# Reading a minibinder interface on a Dyadobacter DUF4907 protein

A phenylalanine followed by two prolines marks this site on a DUF4907 domain-containing protein from Dyadobacter. Its loop lies near strand residues and another loop rich in glycine and proline. All structures and changes in binding here come from computation, not experiment.

Target: MLKSIRYKIQVAALVVLWGGYLVSCKKGKESSAQHITLPHLKVEAVQYTATAWGYRIYEDTTLIIEQKYLPGIPGTKGFETEALALRTGKLVEKKLKSGVFPPTVTKKELDSLGVKY

Starting binder, 88 residues: QESEEKRKKYLEALNWAKEKMKNSSQSDPQFLLYLVKKMSIKEGIEVMKLFLKNYKKQVKADAPFINEDQYSVIEVVEKLIEMVEKLV

The predicted pose of the binder on its target:
Amino acid sequence: MLKSIRYKIQVAALVVLWGGYLVSCKKGKESSAQHITLPHLKVEAVQYTATAWGYRIYEDTTLIIEQKYLPGIPGTKGFETEALALRTGKLVEKKLKSGVFPPTVTKKELDSLGVKY
Amino acid sequence: QESEEKRKKYLEALNWAKEKMKNSSQSDPQFLLYLVKKMSIKEGIEVMKLFLKNYKKQVKADAPFINEDQYSVIEVVEKLIEMVEKLV
């Protein structure tokens, strides 16, 4: 099963990142469940300018992702609406929870979300 | 295993990479640096290499919509690995 070795490595890395397995196994001497895992992700839409929204993702109280502009699009264009920013941030949260690493947003995904760029 | 001096140099290299990638169009570099800051140097290098493997694959799959900051991220992370491998 040649696929199983490469698949297991990629899946294990993704699963470990979602569940904090890499973090919990490596934290070692002194850790709390709050610091080892990523179970408490929170997404918020943030209005950065009068016409532009972005999103932030927190693990507990720690900001781990801040996206001011459209992900993967050159320049400084933000999301046109709160709803678009929140939907995109929720997609990234889903990727983080499902072990997709890094949680890259593709052009096809922006199209599917209704984001214009 | 990691001396205080090696740890300080590791964190300095991560901060250097943070500044080089602060204008990336994707937040992937922010998340990478958040994760590896909490790891040993050896573990951080492993995750950085996995990042490169997956990031290059995702950038290639999203072609032709590749921009210069995506290439810059690859180059910065490659350099970061080179810098921190000296500490191991």

Each design makes swaps in the binder and is compared with the reference, the best design so far, initially the starting binder.

## Y34->F

What does Y34->F do in helix 2?

Result: It ranks about the same. Phenylalanine still rests against target T62 and I64 but loses the hydrogen bond to target E59, so the hydroxyl appears dispensable.

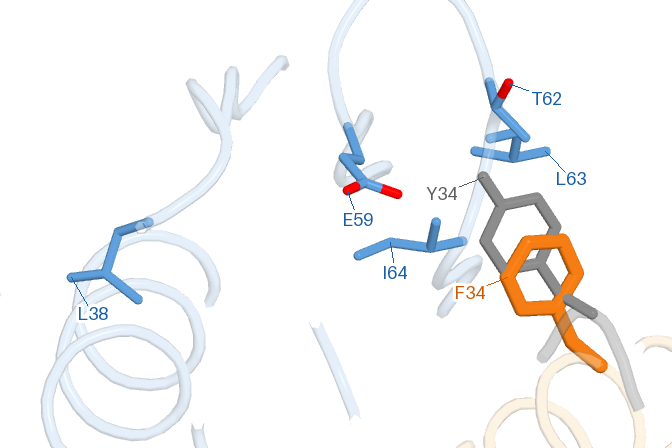
Y34->F near target E59, T62 and I64, with the old side chain gray, the new orange and the target blue. Each close-up shows one of several predicted models, with close polar atoms joined by dashes; the discussion ignores those that don't recur across predictions.

## L32->F

How does L32->F fare in the same helix?

Result: The design ranks far worse. Leucine only grazes target F101, and phenylalanine leaves no reliable pose. The larger ring may crowd this spot or disturb the binder's fold.

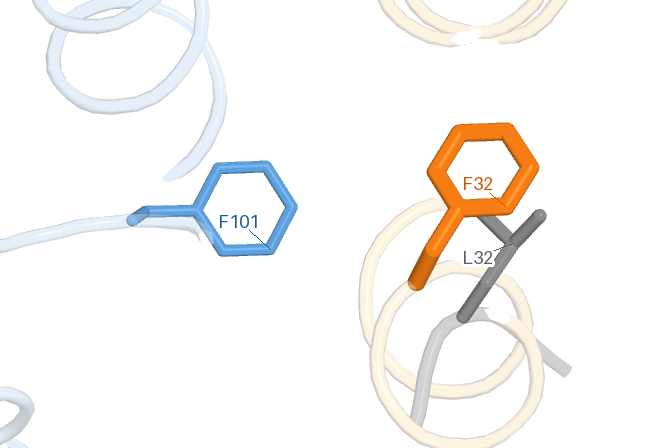
L32->F beside target F101.

## D62->N

What follows from D62->N in helix 3?

Result: The modelled interface holds roughly steady. Aspartate leans on target T106 while asparagine just brushes it, suggesting that neither this packing nor the charge is essential.

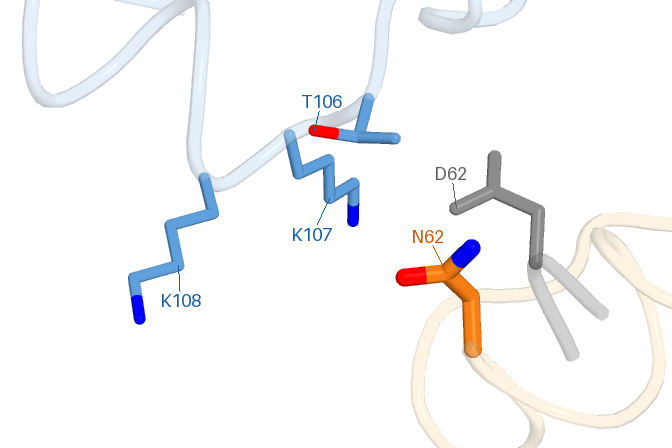
D62->N near target T106, K107 and K108.

## S25->E, D28->F, L50->N, D62->E

How do S25->E, D28->F, L50->N and D62->E work together?

Result: The modelled interface deteriorates sharply. Binder position 25 loses its backbone bond to target G72, 28 its hydrogen bond to target T104, and 50 its nonpolar contact with target F101. Binder E62 gains a bond to the target K107 backbone, evidently too little compensation. No single swap can be blamed.

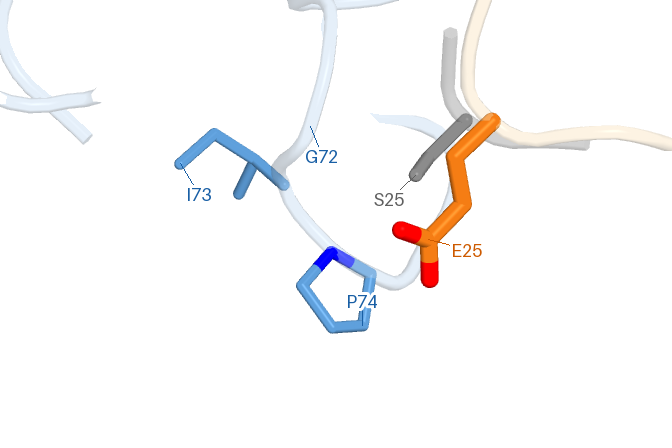
S25->E beside target G72, I73 and P74.

## N67->Y

What happens with N67->Y, in the loop after helix 3?

Result: The ranking hardly moves. A hydrogen bond to the target G72 backbone gives way to packing against target P74, apparently an even trade.

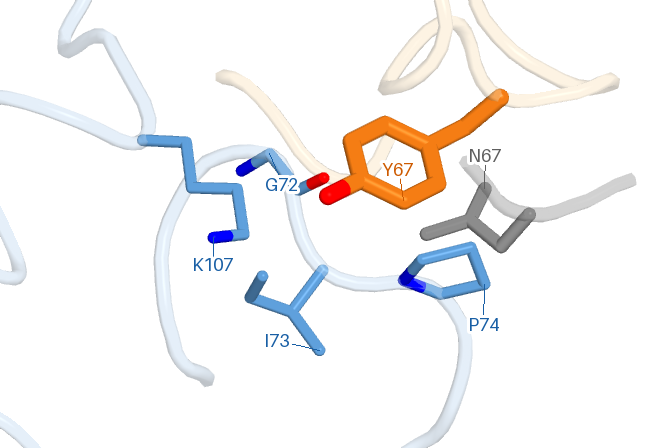
N67->Y near target G72, I73 and P74.

## Q30->N, F31->I, E43->Y, Q58->N

What comes of Q30->N, F31->I, E43->Y and Q58->N?

Result: This design ranks far worse, with no dependable pose. In the reference, binder F31 nestles among target I64, I65, L96, F101 and P103, while binder Q30 and Q58 bond to the target's E66 backbone and T104. Shorter replacements may fall short of those partners, though the effects cannot be separated.

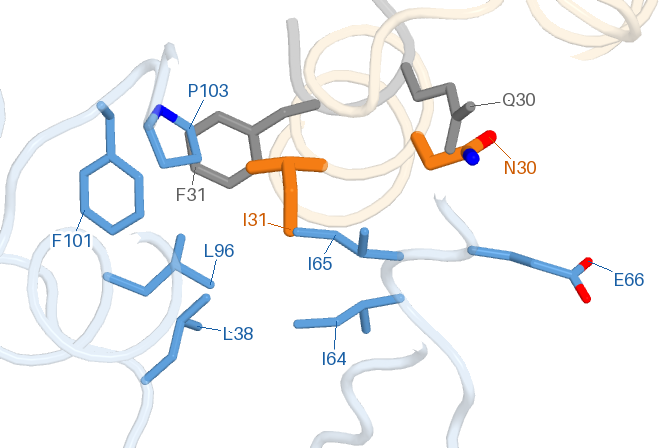
F31->I and Q30->N near target I64, I65, E66 and F101.

## E12->K, Q26->D, Q70->E, V84->A

Where do E12->K, Q26->D, Q70->E and V84->A leave the design?

Result: It ranks worse. Binder Q26 lies against target P71, G72 and T104 and bonds to the target V105 backbone; aspartate gives up nearly all of this. The other swaps make little or no target contact, but could act through charge or folding.

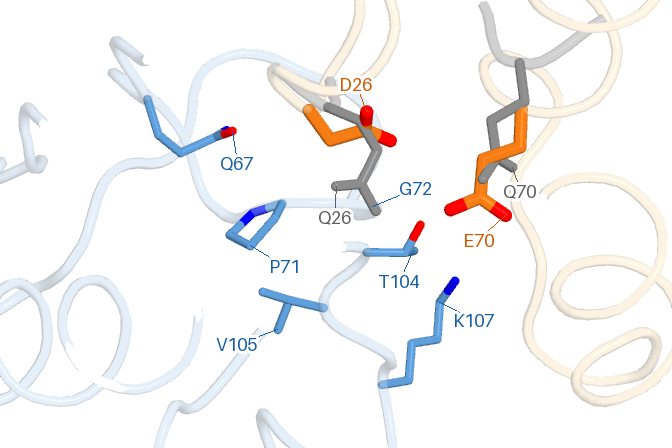
Q26->D and Q70->E near target P71, G72, T104 and K107.

## L35->F, K38->P, L50->A, F65->V

What is the effect of L35->F, K38->P, L50->A and F65->V?

Result: The modelled interface deteriorates. Binder F35 still meets target F101, but A50 no longer reaches it, and V65 loses a faint touch on target K107. Proline may also distort helix 2; the cause remains unresolved.

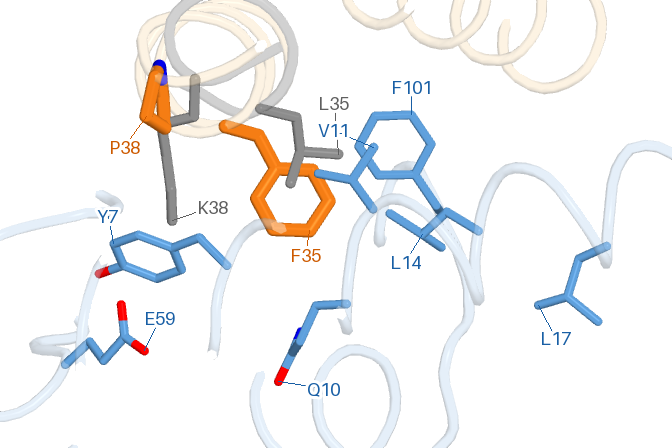
L35->F and K38->P near target Q10, L17, E59 and F101.

## S25->V, L32->K, E43->Y, N54->M

How does the binder take S25->V, L32->K, E43->Y and N54->M?

Result: It ranks far worse, and its placement becomes uncertain. Methionine cannot reproduce binder N54's hydrogen bond to the target F101 backbone, and lysine brings charge near that nonpolar residue. Either might contribute, as might the other swaps.

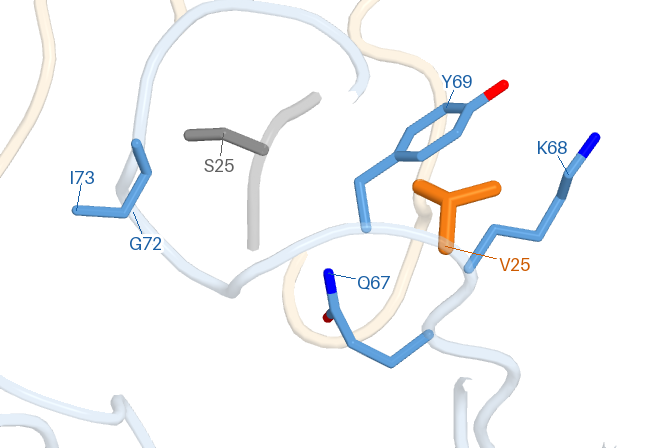
S25->V laid onto the earlier pose, near target Q67, Y69 and G72.

## D28->E, F31->V, N54->D, Y55->F

What do D28->E, F31->V, N54->D and Y55->F produce?

Result: A steep deterioration of the modelled interface. Binder V31 and D54 have no lasting target contact, while E28 and F55 leave target P102 for target Y7. The binder appears to have slipped off its site.

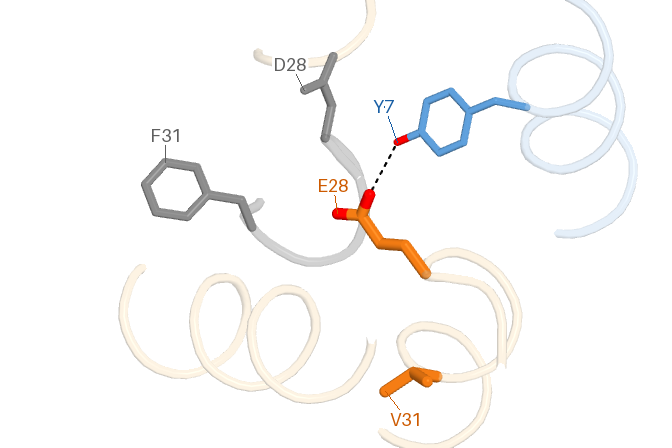
F31->V and D28->E near target Y7, with the old binder laid onto the new pose.

## N54->D

What does N54->D do alone in helix 3?

Result: It ranks far worse. No reliable pose remains. Asparagine can donate a hydrogen bond to the target F101 backbone, whereas similarly sized aspartate cannot, so a donor seems necessary. This could explain the preceding design too, and fits the loss with methionine.

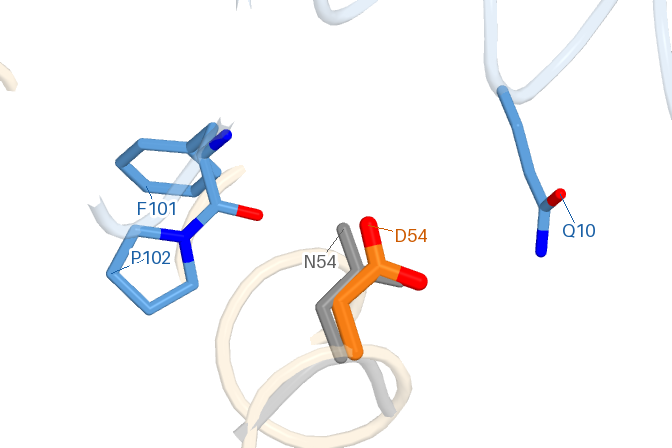
N54->D laid onto the earlier pose, beside target F101 and P102.

## D28->E

And D28->E alone, early in helix 2?

Result: The ranking is essentially unchanged. Despite a shifted pose, glutamate keeps the hydrogen bond to target T104 and the packing on target P102. Either acid seems to serve.

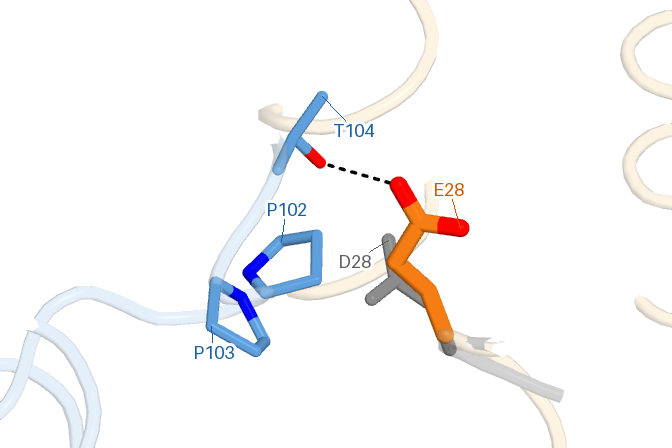
D28->E beside target P102, P103 and T104.

## N15->E, S27->A, D28->G, Q30->L

How do N15->E, S27->A, D28->G and Q30->L turn out?

Result: The modelled interface deteriorates badly. Binder A27 retains its backbone bond to target Q67, but G28 loses the bond to target T104, and L30 the bond to the target E66 backbone. Stripping these polar groups together plausibly loosens helix 2's hold.

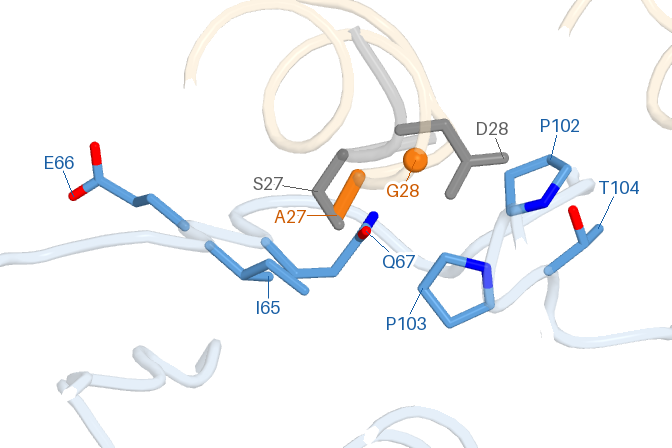
S27->A and D28->G near target I65, Q67, P102 and T104.

## Q26->A

What changes with Q26->A, in the loop before helix 2?

Result: The design ranks about level. Alanine gives up glutamine's contacts with target P71, T104 and V105, while binder S25 finds the target I73 backbone. Lost contacts alone therefore probably do not explain the earlier design containing Q26->D.

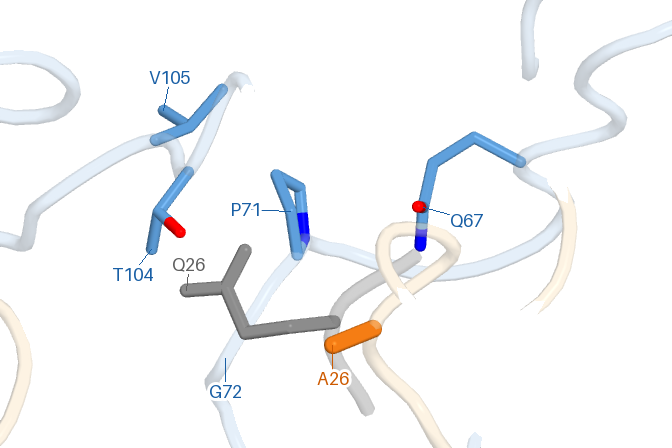
Q26->A near target P71, G72, T104 and V105.

## E43->G

What does E43->G bring to helix 3?

Result: The modelled interface improves, and this design becomes the reference. Neither residue steadily touches the target, so direct contacts do not explain the gain. In the shifted pose, binder S27 packs against target Q67 and binder D62 against target K107, while binder S25 loses its hold on target G72.

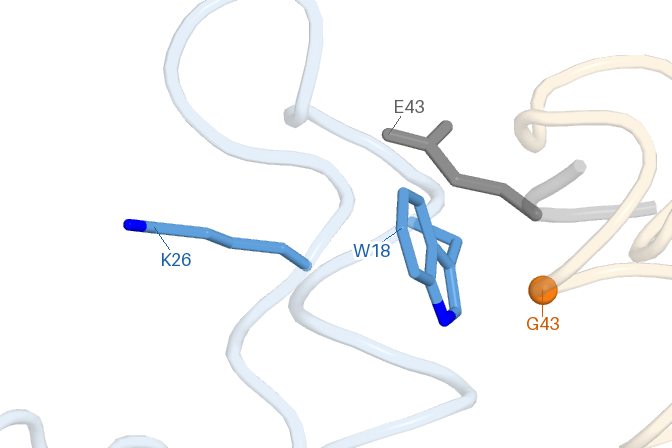
E43->G with target W18 and K26.

## S25->N, F31->Y, G43->E, N67->T

How do S25->N, F31->Y, G43->E and N67->T compare?

Result: They rank better and carry forward as the reference, with position 43 back to glutamate. Binder N25 keeps its bonds to target Q67 and I73 and adds packing on target Y69. Binder Y31 preserves the aromatic fit, and T67 stays on target P74 but drops the bond to target G72. The credit belongs to the combination.

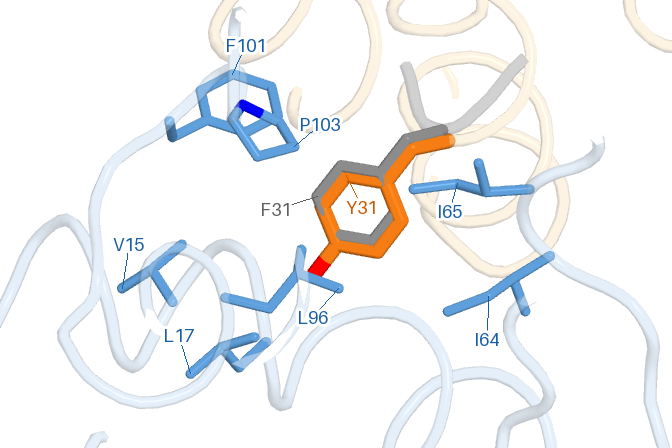
F31->Y among target I64, I65, L96 and F101.

## S27->A

What does S27->A do by itself, at the start of helix 2?

Result: It ranks worse. The backbone bond to target Q67 survives, but serine's additional hydrogen bond and packing there vanish, suggesting that the small hydroxyl matters.

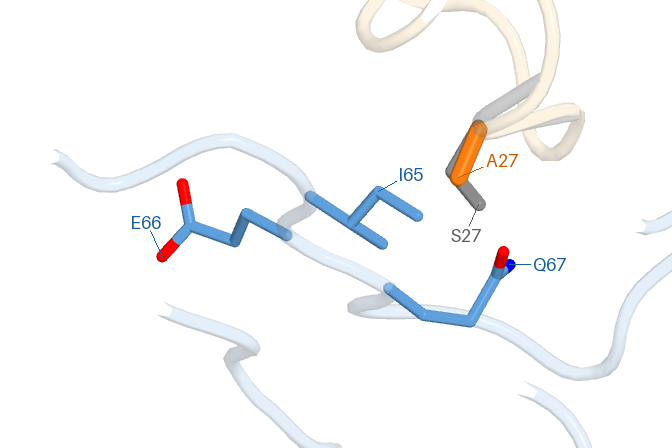
S27->A near target I65, E66 and Q67.

## V59->R

How does V59->R play out in helix 3?

Result: The modelled interface deteriorates markedly. Valine only skims target T104, and arginine merely skims target T104 to T106. Binder D62 loses its bond to the target K108 backbone, and binder S27 its packing on target Q67. A long positive side chain may sit poorly near the target's lysines.

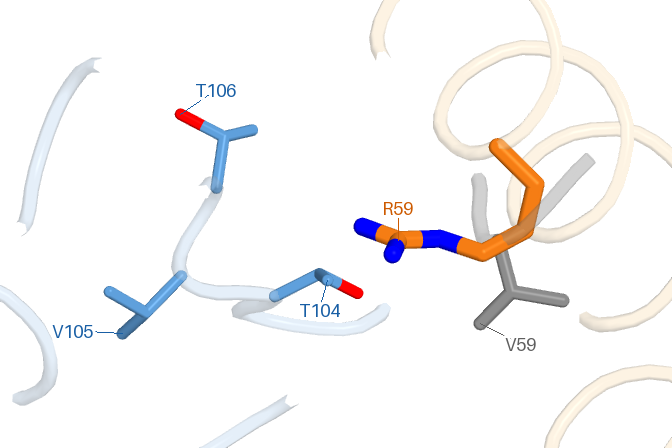
V59->R beside target T104, V105 and T106.

## L35->I, K38->R, E43->D, T67->F

What results from L35->I, K38->R, E43->D and T67->F?

Result: The design ranks far worse, although most swaps look conservative. Binder I35 still touches target F101, but R38 loses lysine's salt bridge to target E59, and F67 leaves target P74. These losses may contribute; none is isolated.

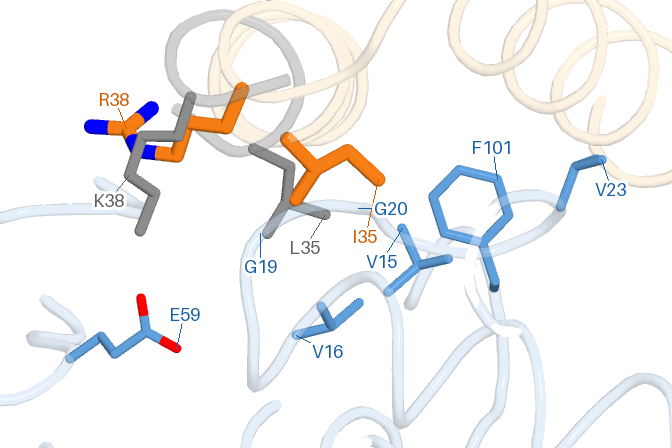
L35->I and K38->R near target E59 and F101.

## What this target wants

The best design carries S25->N, F31->Y and N67->T. It ranks better than the start, with a confidently predicted interface.

Final binder: QESEEKRKKYLEALNWAKEKMKNSNQSDPQYLLYLVKKMSIKEGIEVMKLFLKNYKKQVKADAPFITEDQYSVIEVVEKLIEMVEKLV

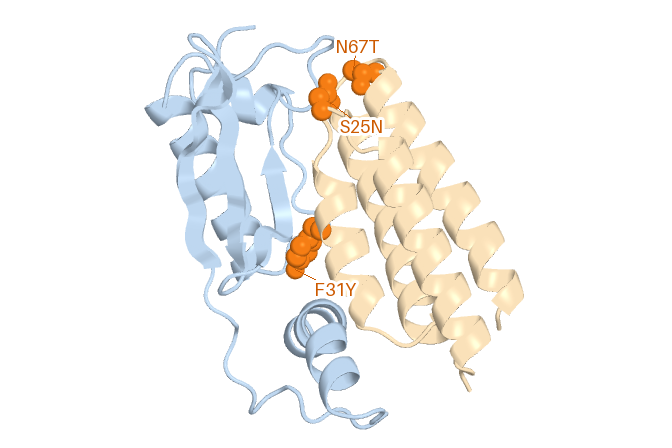
The final complex, target pale blue and binder pale orange, with side chains differing from the start as orange spheres.

The predictions favor a largely nonpolar cradle for target F101, made of binder Y31, L35, V47, L50 and F51, with binder Y55 against target P102. Position 31 seems to suit an aromatic ring that also reaches target I64, I65 and L96, although its swaps all come in groups.

Around that core, they favor asparagine at binder 54 for the target F101 backbone, serine at 27 for target Q67, and either acid at 28 for target T104. Binder N25, Q30, Q58 and D62 add bonds to the target backbone, and binder K38 pairs with target E59. Binder positions 26, 34, 62 and 67 each tolerate the single swap tried.

The clearest predicted penalties come from phenylalanine at binder 32, aspartate at 54 and arginine at 59, with a smaller one for alanine at 27. Even positions that scarcely touch the target call for care with bulk and charge.